Mutating a minibinder against the HflX G domain

The target was the Hflx-type G domain of the GTPase HflX from Treponema denticola.

Target sequence: KIGAIVGYTNAGKSSLLKKLSGAEVFTEDKLFATLDAETRKVFLQTGEKNIQILLTDTVGFVSNLPHQLIDAFRSTLEEAALADFLIIVCDAAHPAMPECLEVTKKVLDELSCSDKPSIIAINKMDDIFDEAQLLNLKERYPEAVEISVTTGQGLEGLKKKITDIIIFDK

Starting binder: SLREMRIRNGRKVVNALRPYYKEEGVLNVDEVIVYLEKVVAAGSASAIKRIIDLFKEGFEAGNLQKALDRQLEFAKAFLAQ

Computed backbone of the complex, before any changes:
Amino acid sequence: KIGAIVGYTNAGKSSLLKKLSGAEVFTEDKLFATLDAETRKVFLQTGEKNIQILLTDTVGFVSNLPHQLIDAFRSTLEEAALADFLIIVCDAAHPAMPECLEVTKKVLDELSCSDKPSIIAINKMDDIFDEAQLLNLKERYPEAVEISVTTGQGLEGLKKKITDIIIFDK
Amino acid sequence: SLREMRIRNGRKVVNALRPYYKEEGVLNVDEVIVYLEKVVAAGSASAIKRIIDLFKEGFEAGNLQKALDRQLEFAKAFLAQ
């Protein structure tokens, strides 16, 4: 199974990939490093079994791009359509996060990815100190996983959701 | 195929960058674009991502010449391996 991590630049996609992939896997990682350094093996534990998946990072959206570059840079996300599932990473501390998420969903729909299993991961929860803001995020995005790549918050819950997708997607 | 898709999409990026850099008055564009086209032909998603990231860093810093120069440096290193 191959998962793609998508979302805006600075939402933490690369850091999430590195955190989930863990320590180096020397021999098999050499093959990946030769083919594409942005794809890594991730091991998930389900009961007593380990499941291996591949996760790949994608080019992040950037704001304020010159208009003539937007379509060309967007096209590099076509690879997401080849993934078996998506992890959509958002920055909880960004004031425009809801708008960014909606743009991301629209782009994914235009790439024919709307029927793919997906997980919304709201990152950087360690930057949220307002209890009312925390409650608002949970109410607005009840299916999202709230995480912090830097502290490790929520990563076990994220792994569990990934495992659920893999087990049920037969 | 995935390789063909990566090459096609990378070419779209380079083709959009060429006239944009020229319109903005950046120097040495045609020479660097030749290197970027060779990098894209390798079909590496990570190389395309690096080209885009270097552009963004220069664009946000207001220094497109530096972005192009760093893209050249990256492309030469990539092609030498």

All structures and binding outcomes here were predicted by a model, not measured.

The first mutant, Ser44Arg, ranked about level with its parent, the starting binder. This loop serine had no stable contact with the target, and arginine only grazed target Asp36, forming no salt bridge despite the opposite charge.

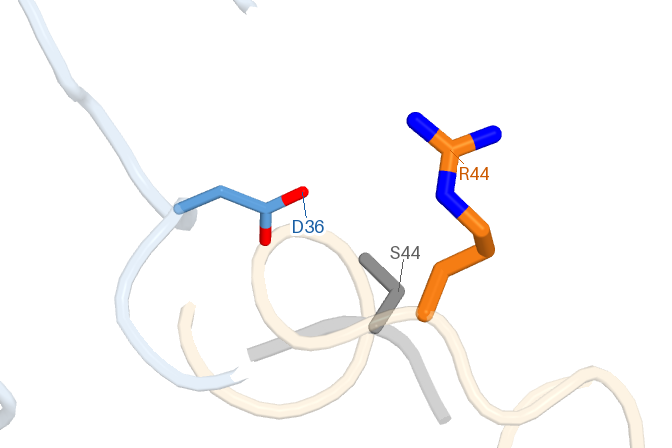
Ser44Arg near target Asp36, with the old side chain gray, the new one orange and target residues blue. The close-ups each come from a single predicted structure, whose polar contacts are dashed; the text goes by what most predictions agree on, which may be fewer bonds.

Asn9Tyr also left the ranking essentially unchanged. In helix 1, the asparagine had hydrogen-bonded to target Glu78 and the Ser75 backbone. Tyrosine instead bonded to the target's Phe73 backbone and lay against Val59, Phe73 and Ser75, apparently an even trade.

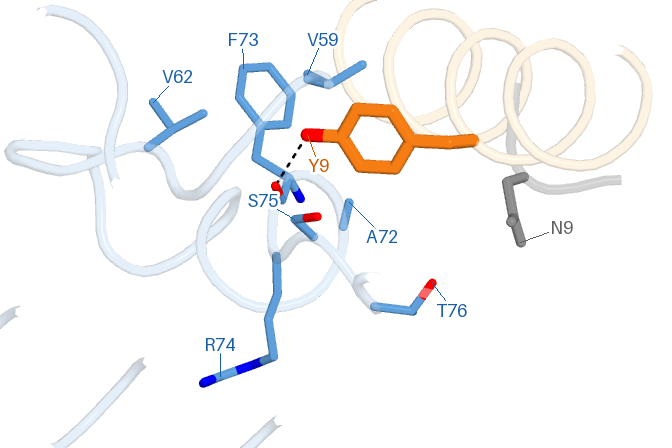
Asn9Tyr with target Val59, Phe73, Ser75 and Thr76.

Phe55Leu was neither superior nor inferior by the score. The helix 3 ring had touched target Leu69 and Phe73, while the smaller leucine kept only Phe73, suggesting that a hydrophobic side chain sufficed here.

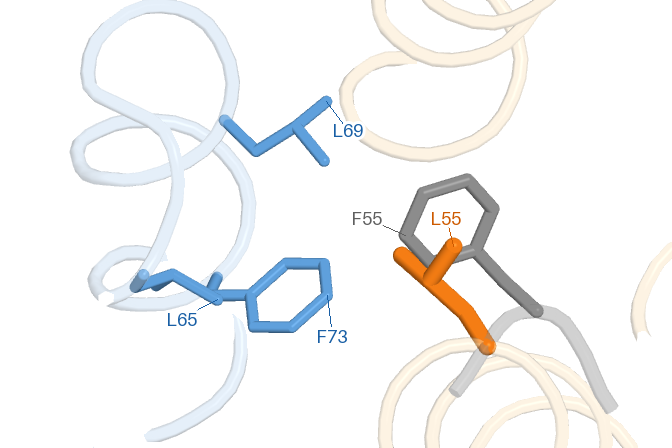
Phe55Leu with target Leu65, Leu69 and Phe73.

Leu17Met/Tyr20Asn/Ala45Asn/Ser46Arg ranked worse, and the binder shifted on the target. In helix 1, Met17 lost leucine's contact with target Phe73, and Asn20 hardly reached the target's Pro66, Gln68 and Leu69, which tyrosine had covered. In helix 3, Asn45 gained hydrogen bonds, and Arg46 formed a salt bridge with target Asp57 but approached the target's positive Lys18 and Arg40. Lost packing or charge repulsion could have been responsible, though no mutation was isolated.

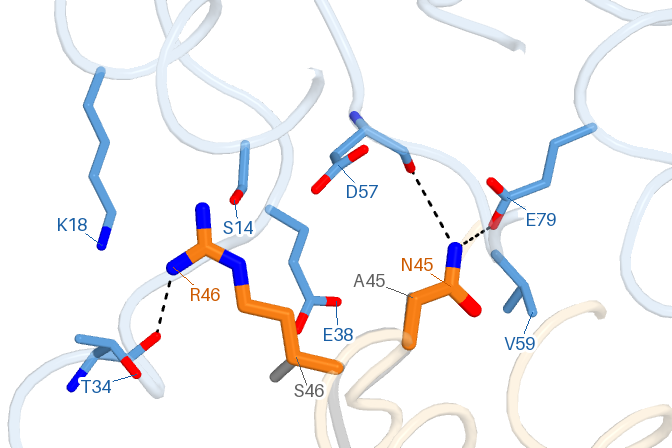
Ser46Arg and Ala45Asn with target Lys18, Glu38 and Asp57, the old binder overlaid on the new pose.

With Ile52Leu, the ranking hardly moved. Both isomers nestled against target Val59, Phe73 and Thr76 from helix 3, so the exact branching seemed unimportant.

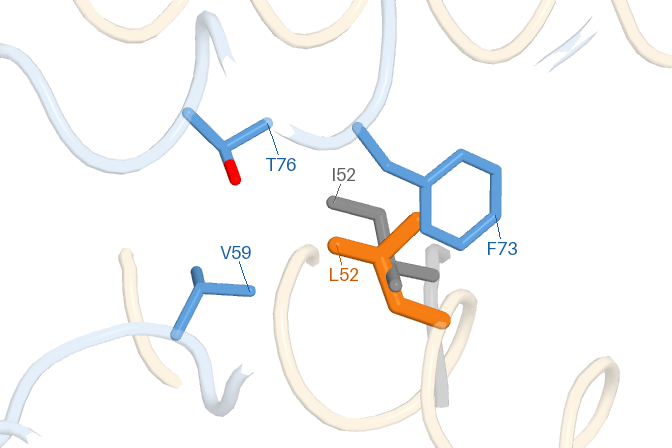
Ile52Leu with target Val59, Phe73 and Thr76.

Glu23Tyr was comparable to the parent by the score. The helix 1 glutamate had only brushed target Gln68, and the aromatic ring found no lasting partner.

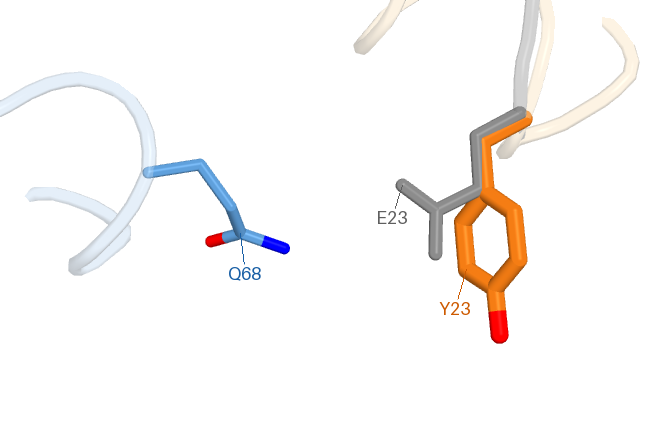
Glu23Tyr near target Gln68.

Phe59Tyr likewise ranked about the same. This helix 3 ring stayed against target Pro66 but lost contact with target Asn64, and its new hydroxyl made no hydrogen bond across the interface.

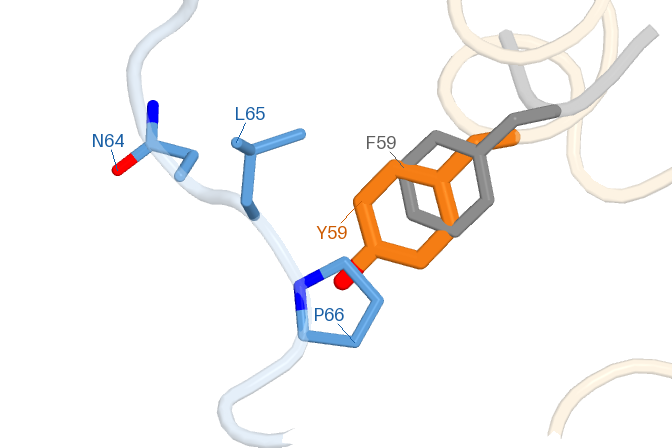
Phe59Tyr with target Asn64, Leu65 and Pro66.

Met5Arg/Asn28Glu/Val34Ala/Ala42Thr was slightly inferior by the score. Of these positions, only 5, in helix 1, contacted the target. Arginine gained a salt bridge with target Glu78 but gave up methionine's contact with target Leu82, while binder Arg6 lost its salt bridge to target Glu79. That exchange may have been unfavorable, although the loop and helix 2 mutations could have acted indirectly.

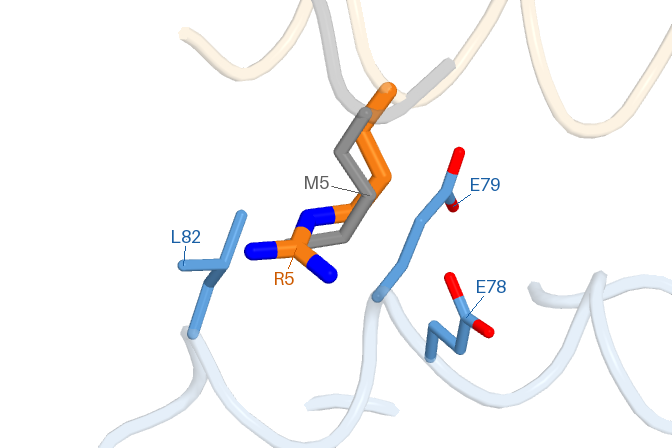
Met5Arg with target Glu78, Glu79 and Leu82.

Lys56Tyr ranked far better and replaced the starting binder as the parent. Lysine, in helix 3, had touched only target Val62. Tyrosine kept that contact, reached target Thr9 and Phe73, and hydrogen-bonded to the target's Gly60 backbone. A large ring with a polar tip probably suited this site because it could cover nonpolar surface while satisfying a backbone group. Binder Lys49 also gained a salt bridge with target Asp57.

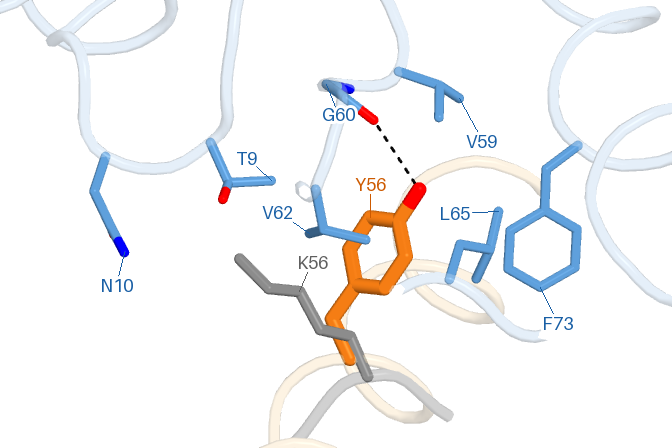
Lys56Tyr with target Thr9, Gly60, Val62 and Phe73.

Tyr56Val ranked worse than this new parent, so tyrosine stayed. Valine, like the original lysine, contacted only target Val62. Hydrophobicity alone seemed insufficient without tyrosine's reach, its hydrogen bond, or both.

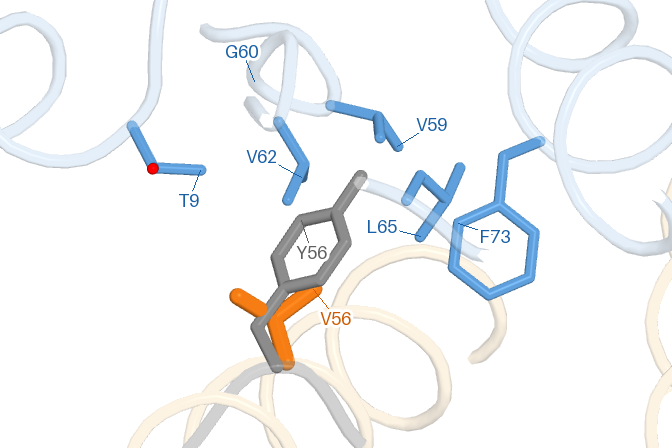
Tyr56Val with target Thr9, Gly60, Val62 and Phe73.

Ser44Arg, repeated on the Tyr56 parent, again made no appreciable difference to the ranking. Here the serine had hydrogen-bonded to target Asp36, which arginine merely skimmed, so that bond appeared dispensable.

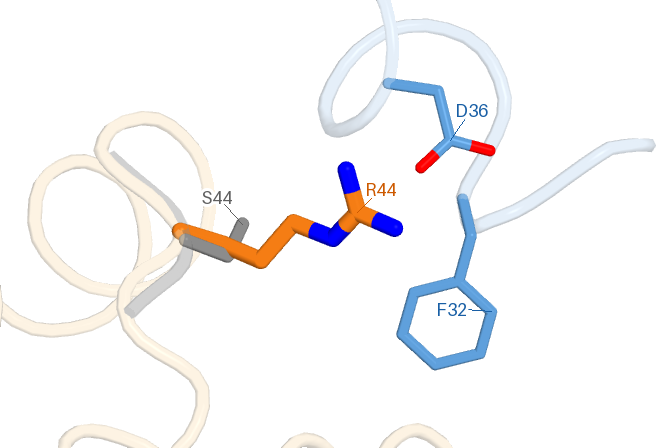
Ser44Arg with target Phe32 and Asp36.

Pro19Ala/Asn28Lys/Ser44Arg/Phe59Tyr proved slightly superior by the score, and all four mutations were carried forward. Binder Tyr59 retained phenylalanine's contacts with target Asn64 and Pro66 and this time hydrogen-bonded to the Asn64 backbone. Binder Arg44 remained at the fringe of target Asp36, while positions 19 and 28 had no stable target contacts. The new bond may have helped, as might removing a proline from helix 1, but the credit could not be assigned. Neither Ser44Arg nor Phe59Tyr had helped alone.

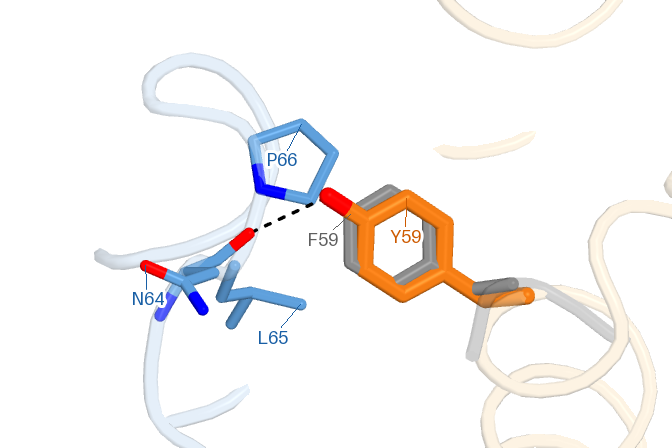
Phe59Tyr beside target Asn64, Leu65 and Pro66.

Ala45His ranked better and became the parent. At the start of helix 3, alanine had bonded through its backbone to target Asp36. Histidine instead rested against target Glu38 and hydrogen-bonded to the target's Asp57 backbone, so its polar ring plausibly fitted this acidic stretch. Asparagine had made similar contacts in a mutant that ranked worse, but the accompanying mutations there prevented a fair comparison.

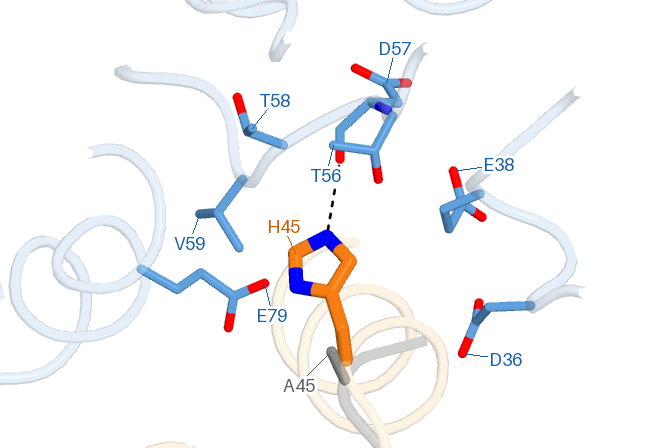
Ala45His with target Asp36, Glu38 and Asp57.

Asn9Ser/Leu17Asp/Tyr20Thr/Ser46Lys was far inferior by the score. The binder could not be placed reliably, leaving no new contacts to interpret. In the parent, Asn9 had hydrogen-bonded to target Ser75 and Glu78, and Ser46 to target Asp36, while Leu17 and Tyr20 together covered target Pro66, Gln68, Leu69 and Phe73. Putting a charged aspartate against nonpolar surface was one plausible cause, but any of the four mutations could have contributed.

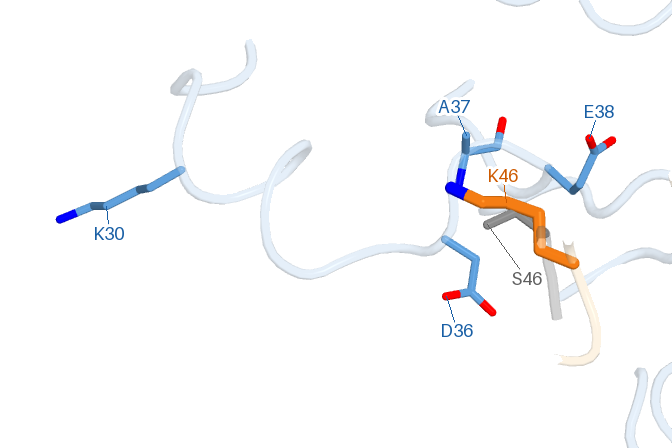
Ser46Lys with target Lys30, Asp36, Ala37 and Glu38.

Ala16Gln ranked far worse. The helix 1 alanine had sat just at the edge of target Gln68, Leu69 and Ala72. Glutamine made firmer contact with Ala72, while binder Tyr56 lost target Thr9. A longer polar side chain may have crowded the interface, though these modest changes did not explain so large a drop.

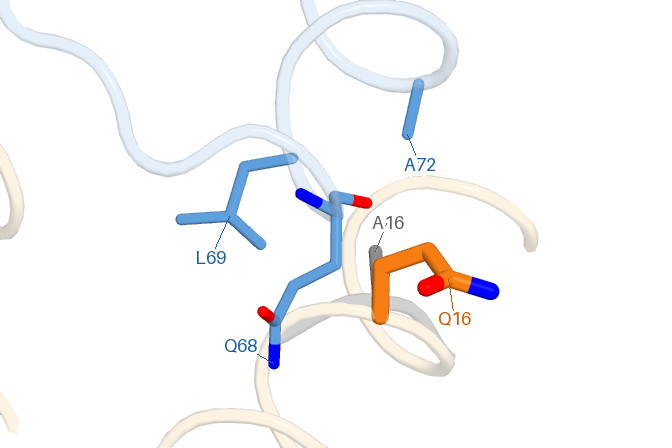
Ala16Gln with target Gln68, Leu69 and Ala72.

The best design overall carried Pro19Ala/Asn28Lys/Ser44Arg/Ala45His/Lys56Tyr/Phe59Tyr. It ranked far better than the starting binder, and its interface was predicted with confidence.

Final binder: SLREMRIRNGRKVVNALRAYYKEEGVLKVDEVIVYLEKVVAAGRHSAIKRIIDLFYEGYEAGNLQKALDRQLEFAKAFLAQ

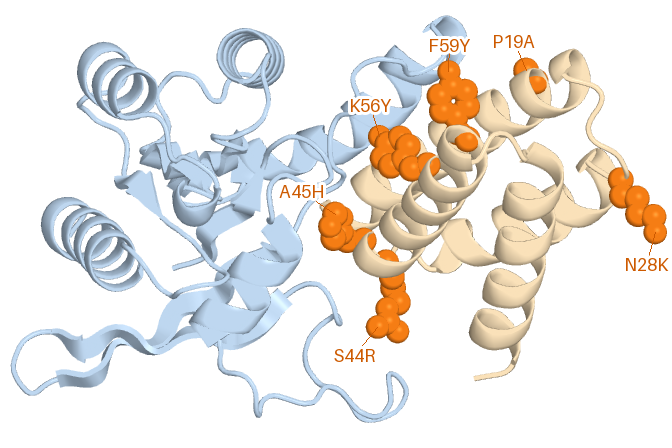
The final complex, with the target pale blue, the binder pale orange and side chains that differ from the start as orange spheres.

Overall, the predictions favored a binder with a hydrophobic face, made of Val13, Leu17, Tyr20, Ile52 and Phe55, against target Val59, Pro66, Leu69 and Phe73. Leucine was tolerated at binder position 52 or 55. The clearest preferences were for tyrosine at 56 and histidine at 45, each combining ring packing with a hydrogen bond to the target backbone. Tyrosine at 59 could do likewise, with less certain benefit.

Around that core, the favored design met the target's acidic residues with polar and positive side chains. Binder Arg6, Arg44 and Lys49 formed salt bridges with target Glu79, Asp36 and Asp57, respectively, while binder Asn9 and Ser46 supplied hydrogen bonds. Extra arginine, however, showed no benefit of its own. The predictions argued against glutamine in place of the binder's small Ala16 and against valine or lysine at 56. Less firmly, since these mutations came in groups, they also disfavored aspartate at 17, small polar residues at 20 and long positive side chains at 46.